Substitutions in a nanobody designed against archaeal NusA

The starting design was a 113-residue nanobody that sat against a helix and neighbouring strands of its target, the probable transcription termination protein NusA from Archaea. All structures and binding outcomes described here were computed, not measured.

Target sequence: MPEITLTQNEIGLIARFQSITRATVRDCIIEGDEGVTFVVGSSDVGRAIGKKGANIKQASKVLKKEVHVVAYSEDPVKFIKNVMYPIKPKTINIEGKNSKTIAKVSVEARDRGSAIGSRGKNIHRLRNIVIRHHNIDDVTII

Starting nanobody: QVQLQESGGGLVQAGGSLRLSCAASGNTSGLTLMGWYRQAPGKEREFVAAIQSNGIIAYADSVKGRFTISRDNAKNTVYLQMNSLKPEDTAVYYCASILNGYWGQGTQVTVSS

Backbone model:
Amino acid sequence: MPEITLTQNEIGLIARFQSITRATVRDCIIEGDEGVTFVVGSSDVGRAIGKKGANIKQASKVLKKEVHVVAYSEDPVKFIKNVMYPIKPKTINIEGKNSKTIAKVSVEARDRGSAIGSRGKNIHRLRNIVIRHHNIDDVTII
Amino acid sequence: QVQLQESGGGLVQAGGSLRLSCAASGNTSGLTLMGWYRQAPGKEREFVAAIQSNGIIAYADSVKGRFTISRDNAKNTVYLQMNSLKPEDTAVYYCASILNGYWGQGTQVTVSS
């Protein structure tokens, strides 16, 4: 299991998010200047989002950031699906190669651009979140 | 009502170690995110480390690799193991319940050269 160590900045974001939503956070990933992803337990997703998105919208306003919520899963395949939502991958295969573990993800052709994102933004986000929580060295869209 | 009591401070030689304890008493339900802060004379209080009941841990850059935060939920106690101490670590160390705003009275740590 990769070890996750946060900074004072992330602890501050977690404290404010947990105060607003009453969801317990498992990780906080800062995404550039304007975005943050909170990983929460699957039982906390409802609290994190709130009725009609009220909690996540309030969190975004208070934090002055675009807030994303991802449900944690002990199953790396399911976790990758959760991070990629709303894009639904066709297949996810986890393979060992040259002492590395790689997740190979296929998507519909129409989704490939979105899955990778402008200048690889979305694939880099997917990799960063997945490698923090699972013994996976890389994630590729095939 | 929650009371936080730090212990384990003292005078130690540079390169030495100390272990701080923070015992929580009273209505301890809801003490999920706990941390250590420190304040040197003439400086603002600064973050040292935090730990949440679900295993989230954070450190200030200045203490990474030297300090280790841990907790014993059965004893309602948070610990700070401080290794490789430097004179710059000299401060009053405070335990805090970060979400609730509870603070201990502090314990002095003095690191001599």

With each chain numbered sequentially, not by an antibody scheme, most contacts came from binder positions 50 to 59 in CDR2. Binder Gln52 hydrogen-bonded to target Gln18 and, like binder Asn54, to the backbone of target Val25, while binder Ile57 paired its backbone with target Leu6. Binder Leu33, Ala50, Ile56, Ala58 and Leu99 covered a hydrophobic surface around target Leu6, Ile11, Ile14 and Ala15, and framework Phe47 rested against target Gln8.

The first step, p.Tyr59Thr, replaced a CDR2 ring that lay against target Thr5. The variant was predicted to bind worse, so the starting design remained the current lead. The nanobody sat differently and Thr59 kept no consistent contact, suggesting that the ring had helped to orient it.

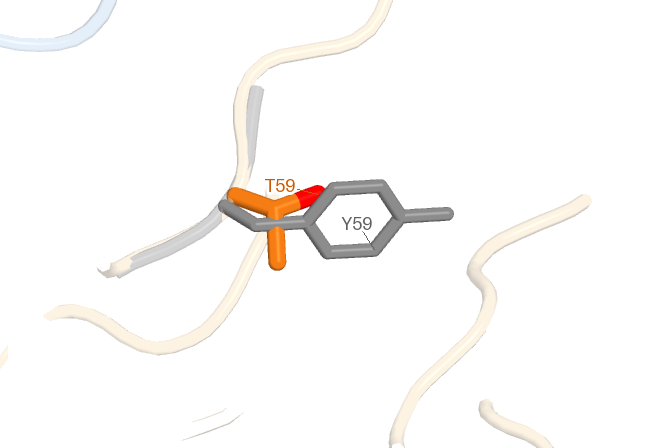
Close-up of p.Tyr59Thr with the old binder laid onto the new pose, old side chain gray and new orange; target residues, blue elsewhere, are too distant to be drawn. These views use one predicted model apiece and draw its polar contacts as dashes; only those that persist from model to model count as bonds in the text.

The substitution p.Asn54Met removed the CDR2 amide that bonded to the backbone of target Val25. Predicted binding was far worse, and the nanobody could not be placed reliably. The longer, nonpolar methionine cannot donate that hydrogen bond and probably suited this polar spot poorly.

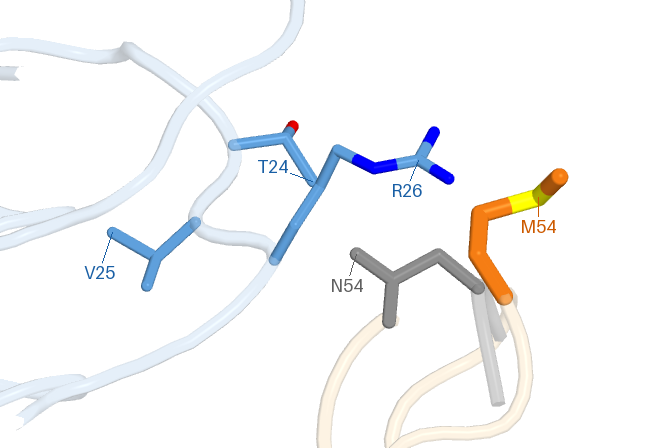
The p.Asn54Met variant laid onto the earlier pose, with target Thr24, Val25 and Arg26.

In CDR3, p.Leu99Ile altered a side chain that touched target Ala15. This design was predicted to bind better and became the current lead. Ile99 kept that contact and added target Gln18 and Ser19, so branching nearer the backbone seemed to fit this stretch of helix more closely.

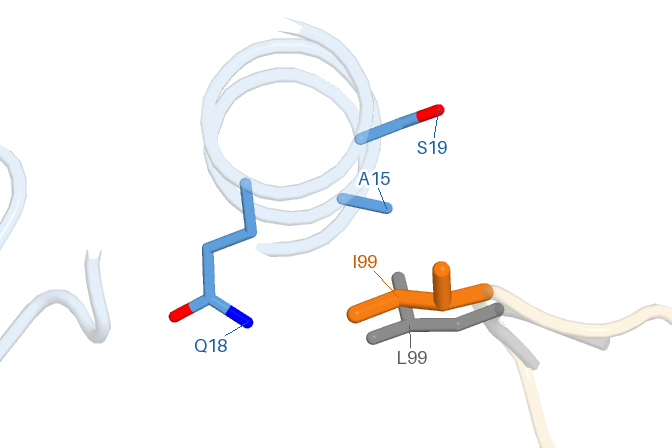
Binder p.Leu99Ile beside target Ala15, Gln18 and Ser19.

The next step applied p.Tyr59Thr to this new background, where the tyrosine only grazed target Thr5 and Leu6. It was predicted to bind worse and was dropped. Thr59 just reached target Leu6. Binder Thr32 gained a hydrogen bond to target Gln18, but binder Ile56 and Ala58 lost some packing, which hinted that the ring supported its neighbours.

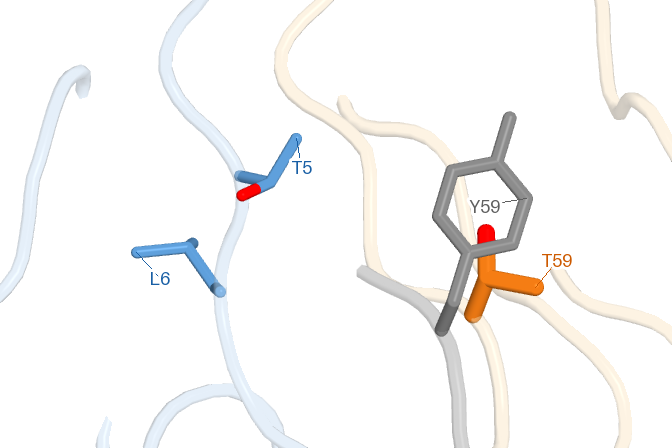
Binder p.Tyr59Thr with target Thr5 and Leu6.

With p.Ile98Leu, the change fell on a CDR3 residue in marginal contact with target Ile11 and Ala15. Binding was predicted to be better, and the substitution was carried forward. Leu98 made the same faint contacts, so the benefit may have been indirect. Binder Thr32 bonded to target Gln18 and binder Gln52 met target Thr24, although binder Ile56 drew away from target Ile14 and Val25.

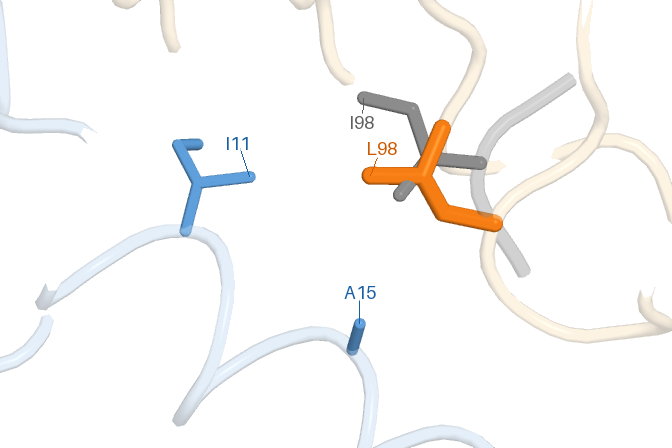
Binder p.Ile98Leu near target Ile11 and Ala15.

The reversion p.Ile99Leu exchanged the isoleucine lying across target Ala15, Gln18 and Ser19. The result was predicted to bind worse, and Ile99 stayed. Leucine no longer reached target Ser19, and the contacts just gained by binder Thr32 and Gln52 disappeared. New contacts from binder Tyr59 to target Thr5 and Leu6 apparently did not compensate.

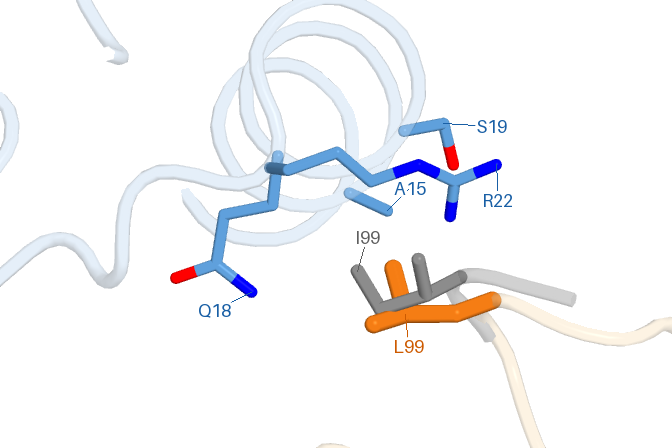
Binder p.Ile99Leu with target Ala15, Gln18, Ser19 and Arg22.

Back in CDR2, p.Ile56Thr replaced a side chain resting on target Leu6 and Arg26. Modelled binding was far worse. Thr56 only brushed target Arg26, the nanobody shifted, and the backbone bond from binder Ile57 to target Leu6 was lost. The smaller, more polar residue probably offered too little hydrophobic surface to hold the loop in place.

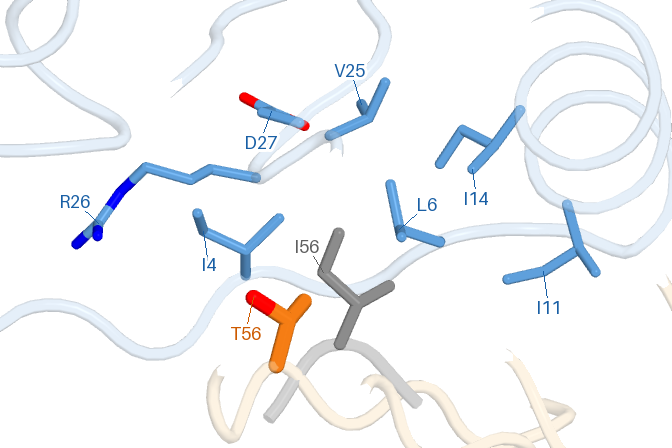
Binder p.Ile56Thr among target residues including Leu6, Ile14, Val25 and Arg26.

In CDR1, p.Thr32Leu took away the threonine that hydrogen-bonded to target Gln18. This variant was predicted to bind far worse than the current lead. Leu32 leaned on target Thr24, which lost its contact with binder Gln52, and binder Ile56 left target Leu6. Leucine may thus have both removed a polar bond and crowded CDR2.

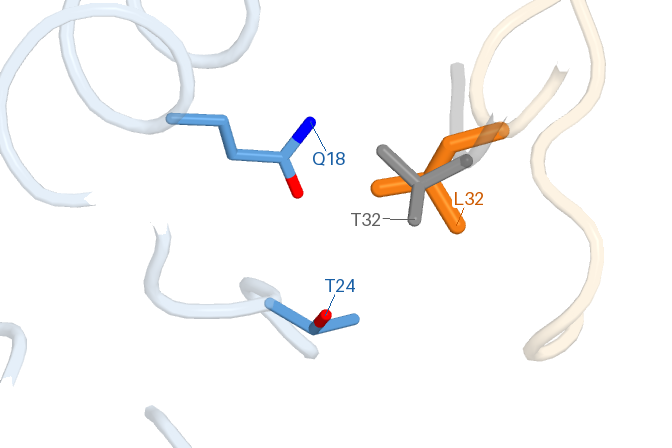
Binder p.Thr32Leu with target Gln18 and Thr24.

The substitution p.Ile99Tyr put an aromatic ring where the binder's isoleucine met target Ala15, Gln18 and Ser19. Far worse binding was predicted, with no dependable arrangement of the complex. Tyrosine was probably too bulky for a helix surface that accommodated isoleucine and, less well, leucine.

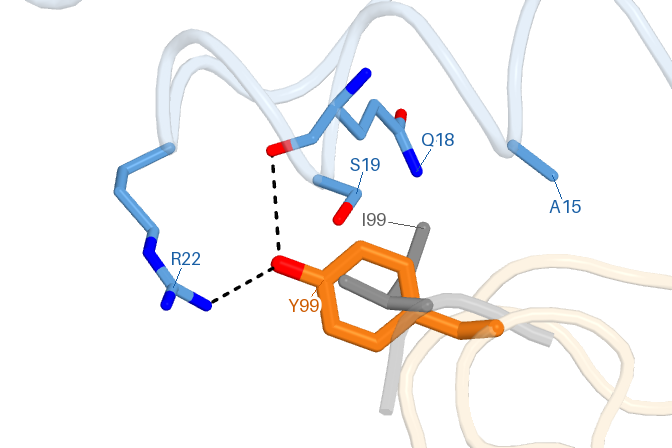
Binder p.Ile99Tyr beside target Ala15, Gln18, Ser19 and Arg22.

Another step, p.Ile56Gln, changed the binder residue that lay against target Leu6 and Arg26. The design was predicted to bind far worse. In a shifted pose, Gln56 touched target Gln8 instead, binder Asn54 and Ile57 lost their bonds to the target backbone, and binder Gln52 left target Thr24. Together with the threonine variant, this suggested a need for a nonpolar side chain here.

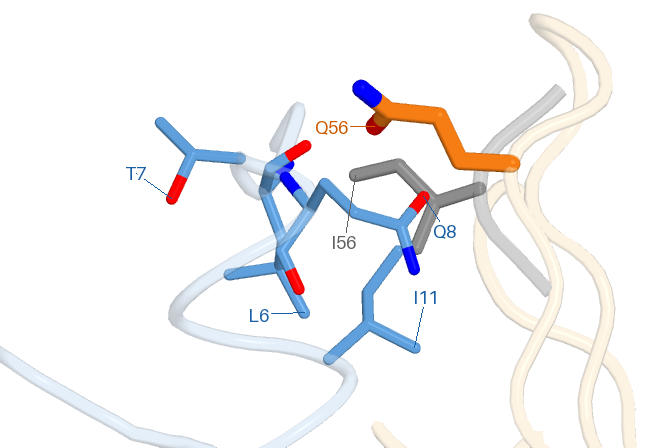
Binder p.Ile56Gln, the old binder laid onto the new pose, with target Leu6, Thr7, Gln8 and Ile11.

Further along CDR2, p.Ala58Phe enlarged a residue that touched target Leu6, Thr7 and Ile11. It was predicted to bind far better and became the current lead. The ring reached target Ile4, Leu6, Ile11, Ile14 and Arg26, apparently filling a largely hydrophobic pocket between helix and strands that a methyl group could not.

The nanobody also moved. The backbones of framework Arg45 and Phe47 now bonded to target Gln8, and binder Tyr59 paired its backbone with target Leu6. In exchange, binder Leu33 and Ala50 left target Ile11, and binder Thr32 lost its bond to target Gln18.

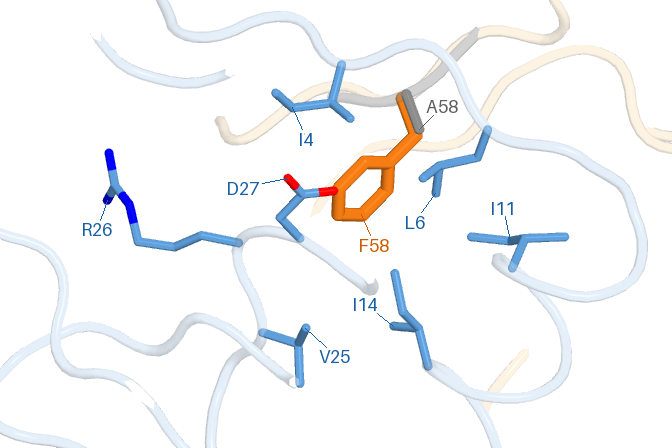
Binder p.Ala58Phe, the old binder laid onto the new pose, with target residues including Ile4, Leu6, Ile11, Ile14 and Arg26.

Next, p.Phe58His swapped the ring that sat among target Ile4, Leu6, Ile11, Ile14 and Arg26. The computed binding was worse. His58 retained target Leu6, Ile11 and Arg26 but missed Ile4 and Ile14, consistent with a smaller, more polar ring filling the pocket less completely.

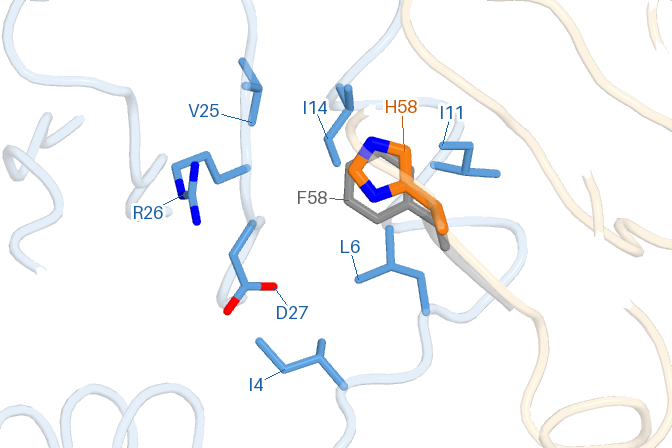
Binder p.Phe58His with target residues including Ile4, Leu6, Ile11, Ile14 and Arg26.

The substitution p.Phe58Ile offered the same target pocket a branched aliphatic side chain in place of the ring. This was predicted to bind far worse, and no trustworthy pose emerged. Hydrophobicity alone therefore seemed insufficient, and the reach and flatness of phenylalanine probably mattered too.

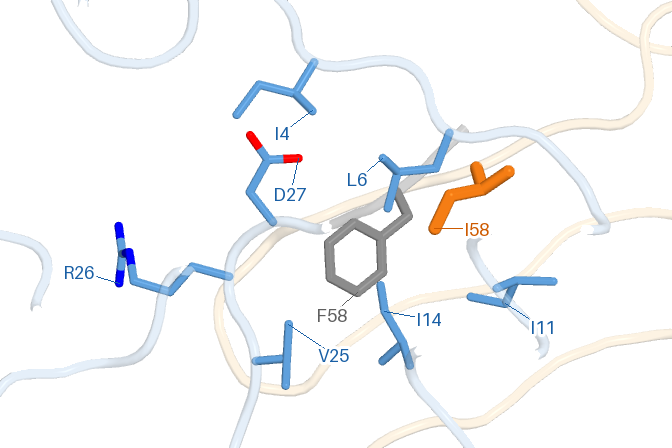
Binder p.Phe58Ile with target residues including Ile4, Leu6, Ile11 and Ile14.

At the adjacent position, p.Ile57Pro replaced a binder residue that by now only skimmed target Ile4. Predicted binding was about the same, and the current lead kept Ile57. Proline made the same slight contact. Its lack of a backbone amide hydrogen may have mattered little because binder Tyr59 now supplied the pairing with the target strand.

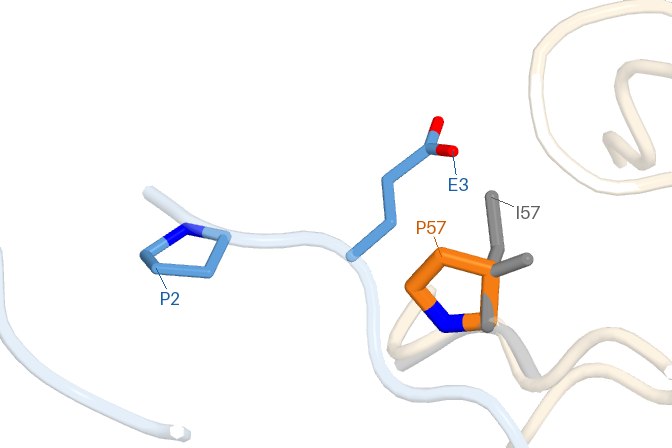
Binder p.Ile57Pro near target Pro2 and Glu3.

With p.Gln52Glu, an acid replaced the CDR2 amide that touched target Thr24 and bonded to target Gln18 and the Val25 backbone. The variant was expected to bind far worse. Glu52 kept the first two interactions but lost the backbone bond. Glutamate has nearly the same shape but no side-chain donor, so it probably left a negative charge facing a carbonyl oxygen.

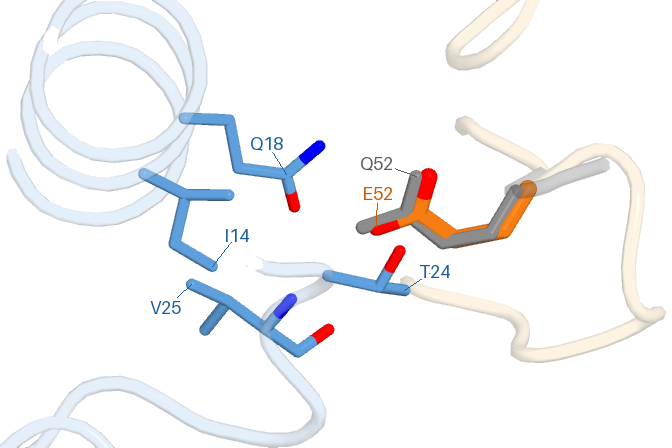
Binder p.Gln52Glu with target Ile14, Gln18, Thr24 and Val25.

The step p.Asn54Asp altered a binder residue that now had only a glancing contact with target Thr24. Predicted binding was essentially unchanged, and the substitution was not kept. Asp54 lightly touched target Met1 and Thr24, and binder Thr32 regained its bond to target Gln18. Unlike in the starting design, Asn54 had no bond to target Val25 to lose, which may explain the tolerance.

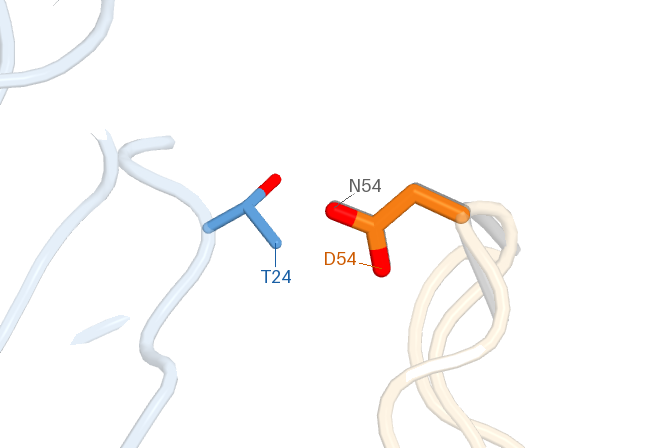
Binder p.Asn54Asp beside target Thr24.

In CDR1, p.Thr32Ile changed a residue that scarcely reached target Gln18 in the current lead. The two designs were predicted to bind about equally, so Thr32 remained. Ile32 brushed target Gln18 and Thr24, while binder Ile99 lost contact with target Ala15. Isoleucine may have fared better than the earlier leucine because it shares threonine's branching, or because the hydrogen bond was already gone.

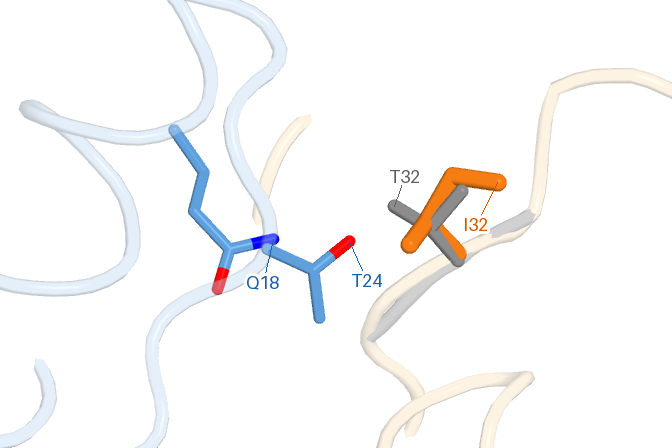
Binder p.Thr32Ile with target Gln18 and Thr24.

The substitution p.Phe58Arg introduced a long, charged side chain where the ring contacted target Ile4, Leu6, Ile11, Ile14 and Arg26. It was predicted to bind far worse, and its placement was uncertain. Burying a positive charge among nonpolar residues, beside a target arginine, would likely be costly.

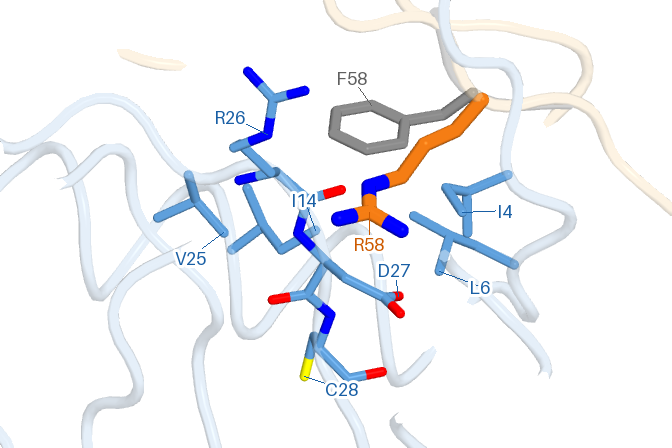
The p.Phe58Arg variant laid onto the earlier pose, with target residues including Ile4, Leu6, Ile14 and Arg26.

The best design overall carried p.Ala58Phe, p.Ile98Leu and p.Leu99Ile. It was predicted to bind far better than the starting nanobody, with a confidently modelled interface.

Final nanobody: QVQLQESGGGLVQAGGSLRLSCAASGNTSGLTLMGWYRQAPGKEREFVAAIQSNGIIFYADSVKGRFTISRDNAKNTVYLQMNSLKPEDTAVYYCASLINGYWGQGTQVTVSS

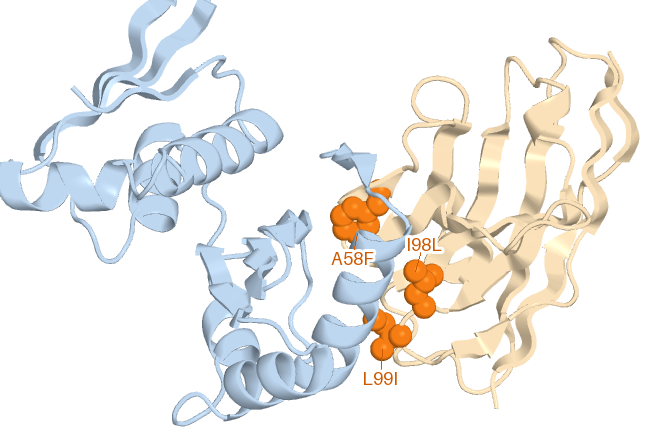
The whole final complex, target pale blue and binder pale orange, with side chains that differ from the start as orange spheres.

Above all, the predictions favored phenylalanine at binder position 58, in the pocket formed by target Ile4, Leu6, Ile11, Ile14 and Arg26. They also favored glutamine at binder position 52 to bond with the target Val25 backbone, nonpolar isoleucine at 56 against target Arg26, and leucine at 98 with isoleucine at 99 along the target helix. Tyrosine was preferred to threonine at binder position 59, whose backbone paired with target Ile4 and Leu6 in the final model, while the framework backbone held target Gln8.

Binder positions 32, 54 and 57 tolerated the substitutions tried once Phe58 was present, though leucine at 32 and methionine at 54 had been costly when they displaced hydrogen bonds. The predictions argued against small, aliphatic, polar or charged residues at 58, an acid at 52, polar side chains at 56 and a bulky ring at 99.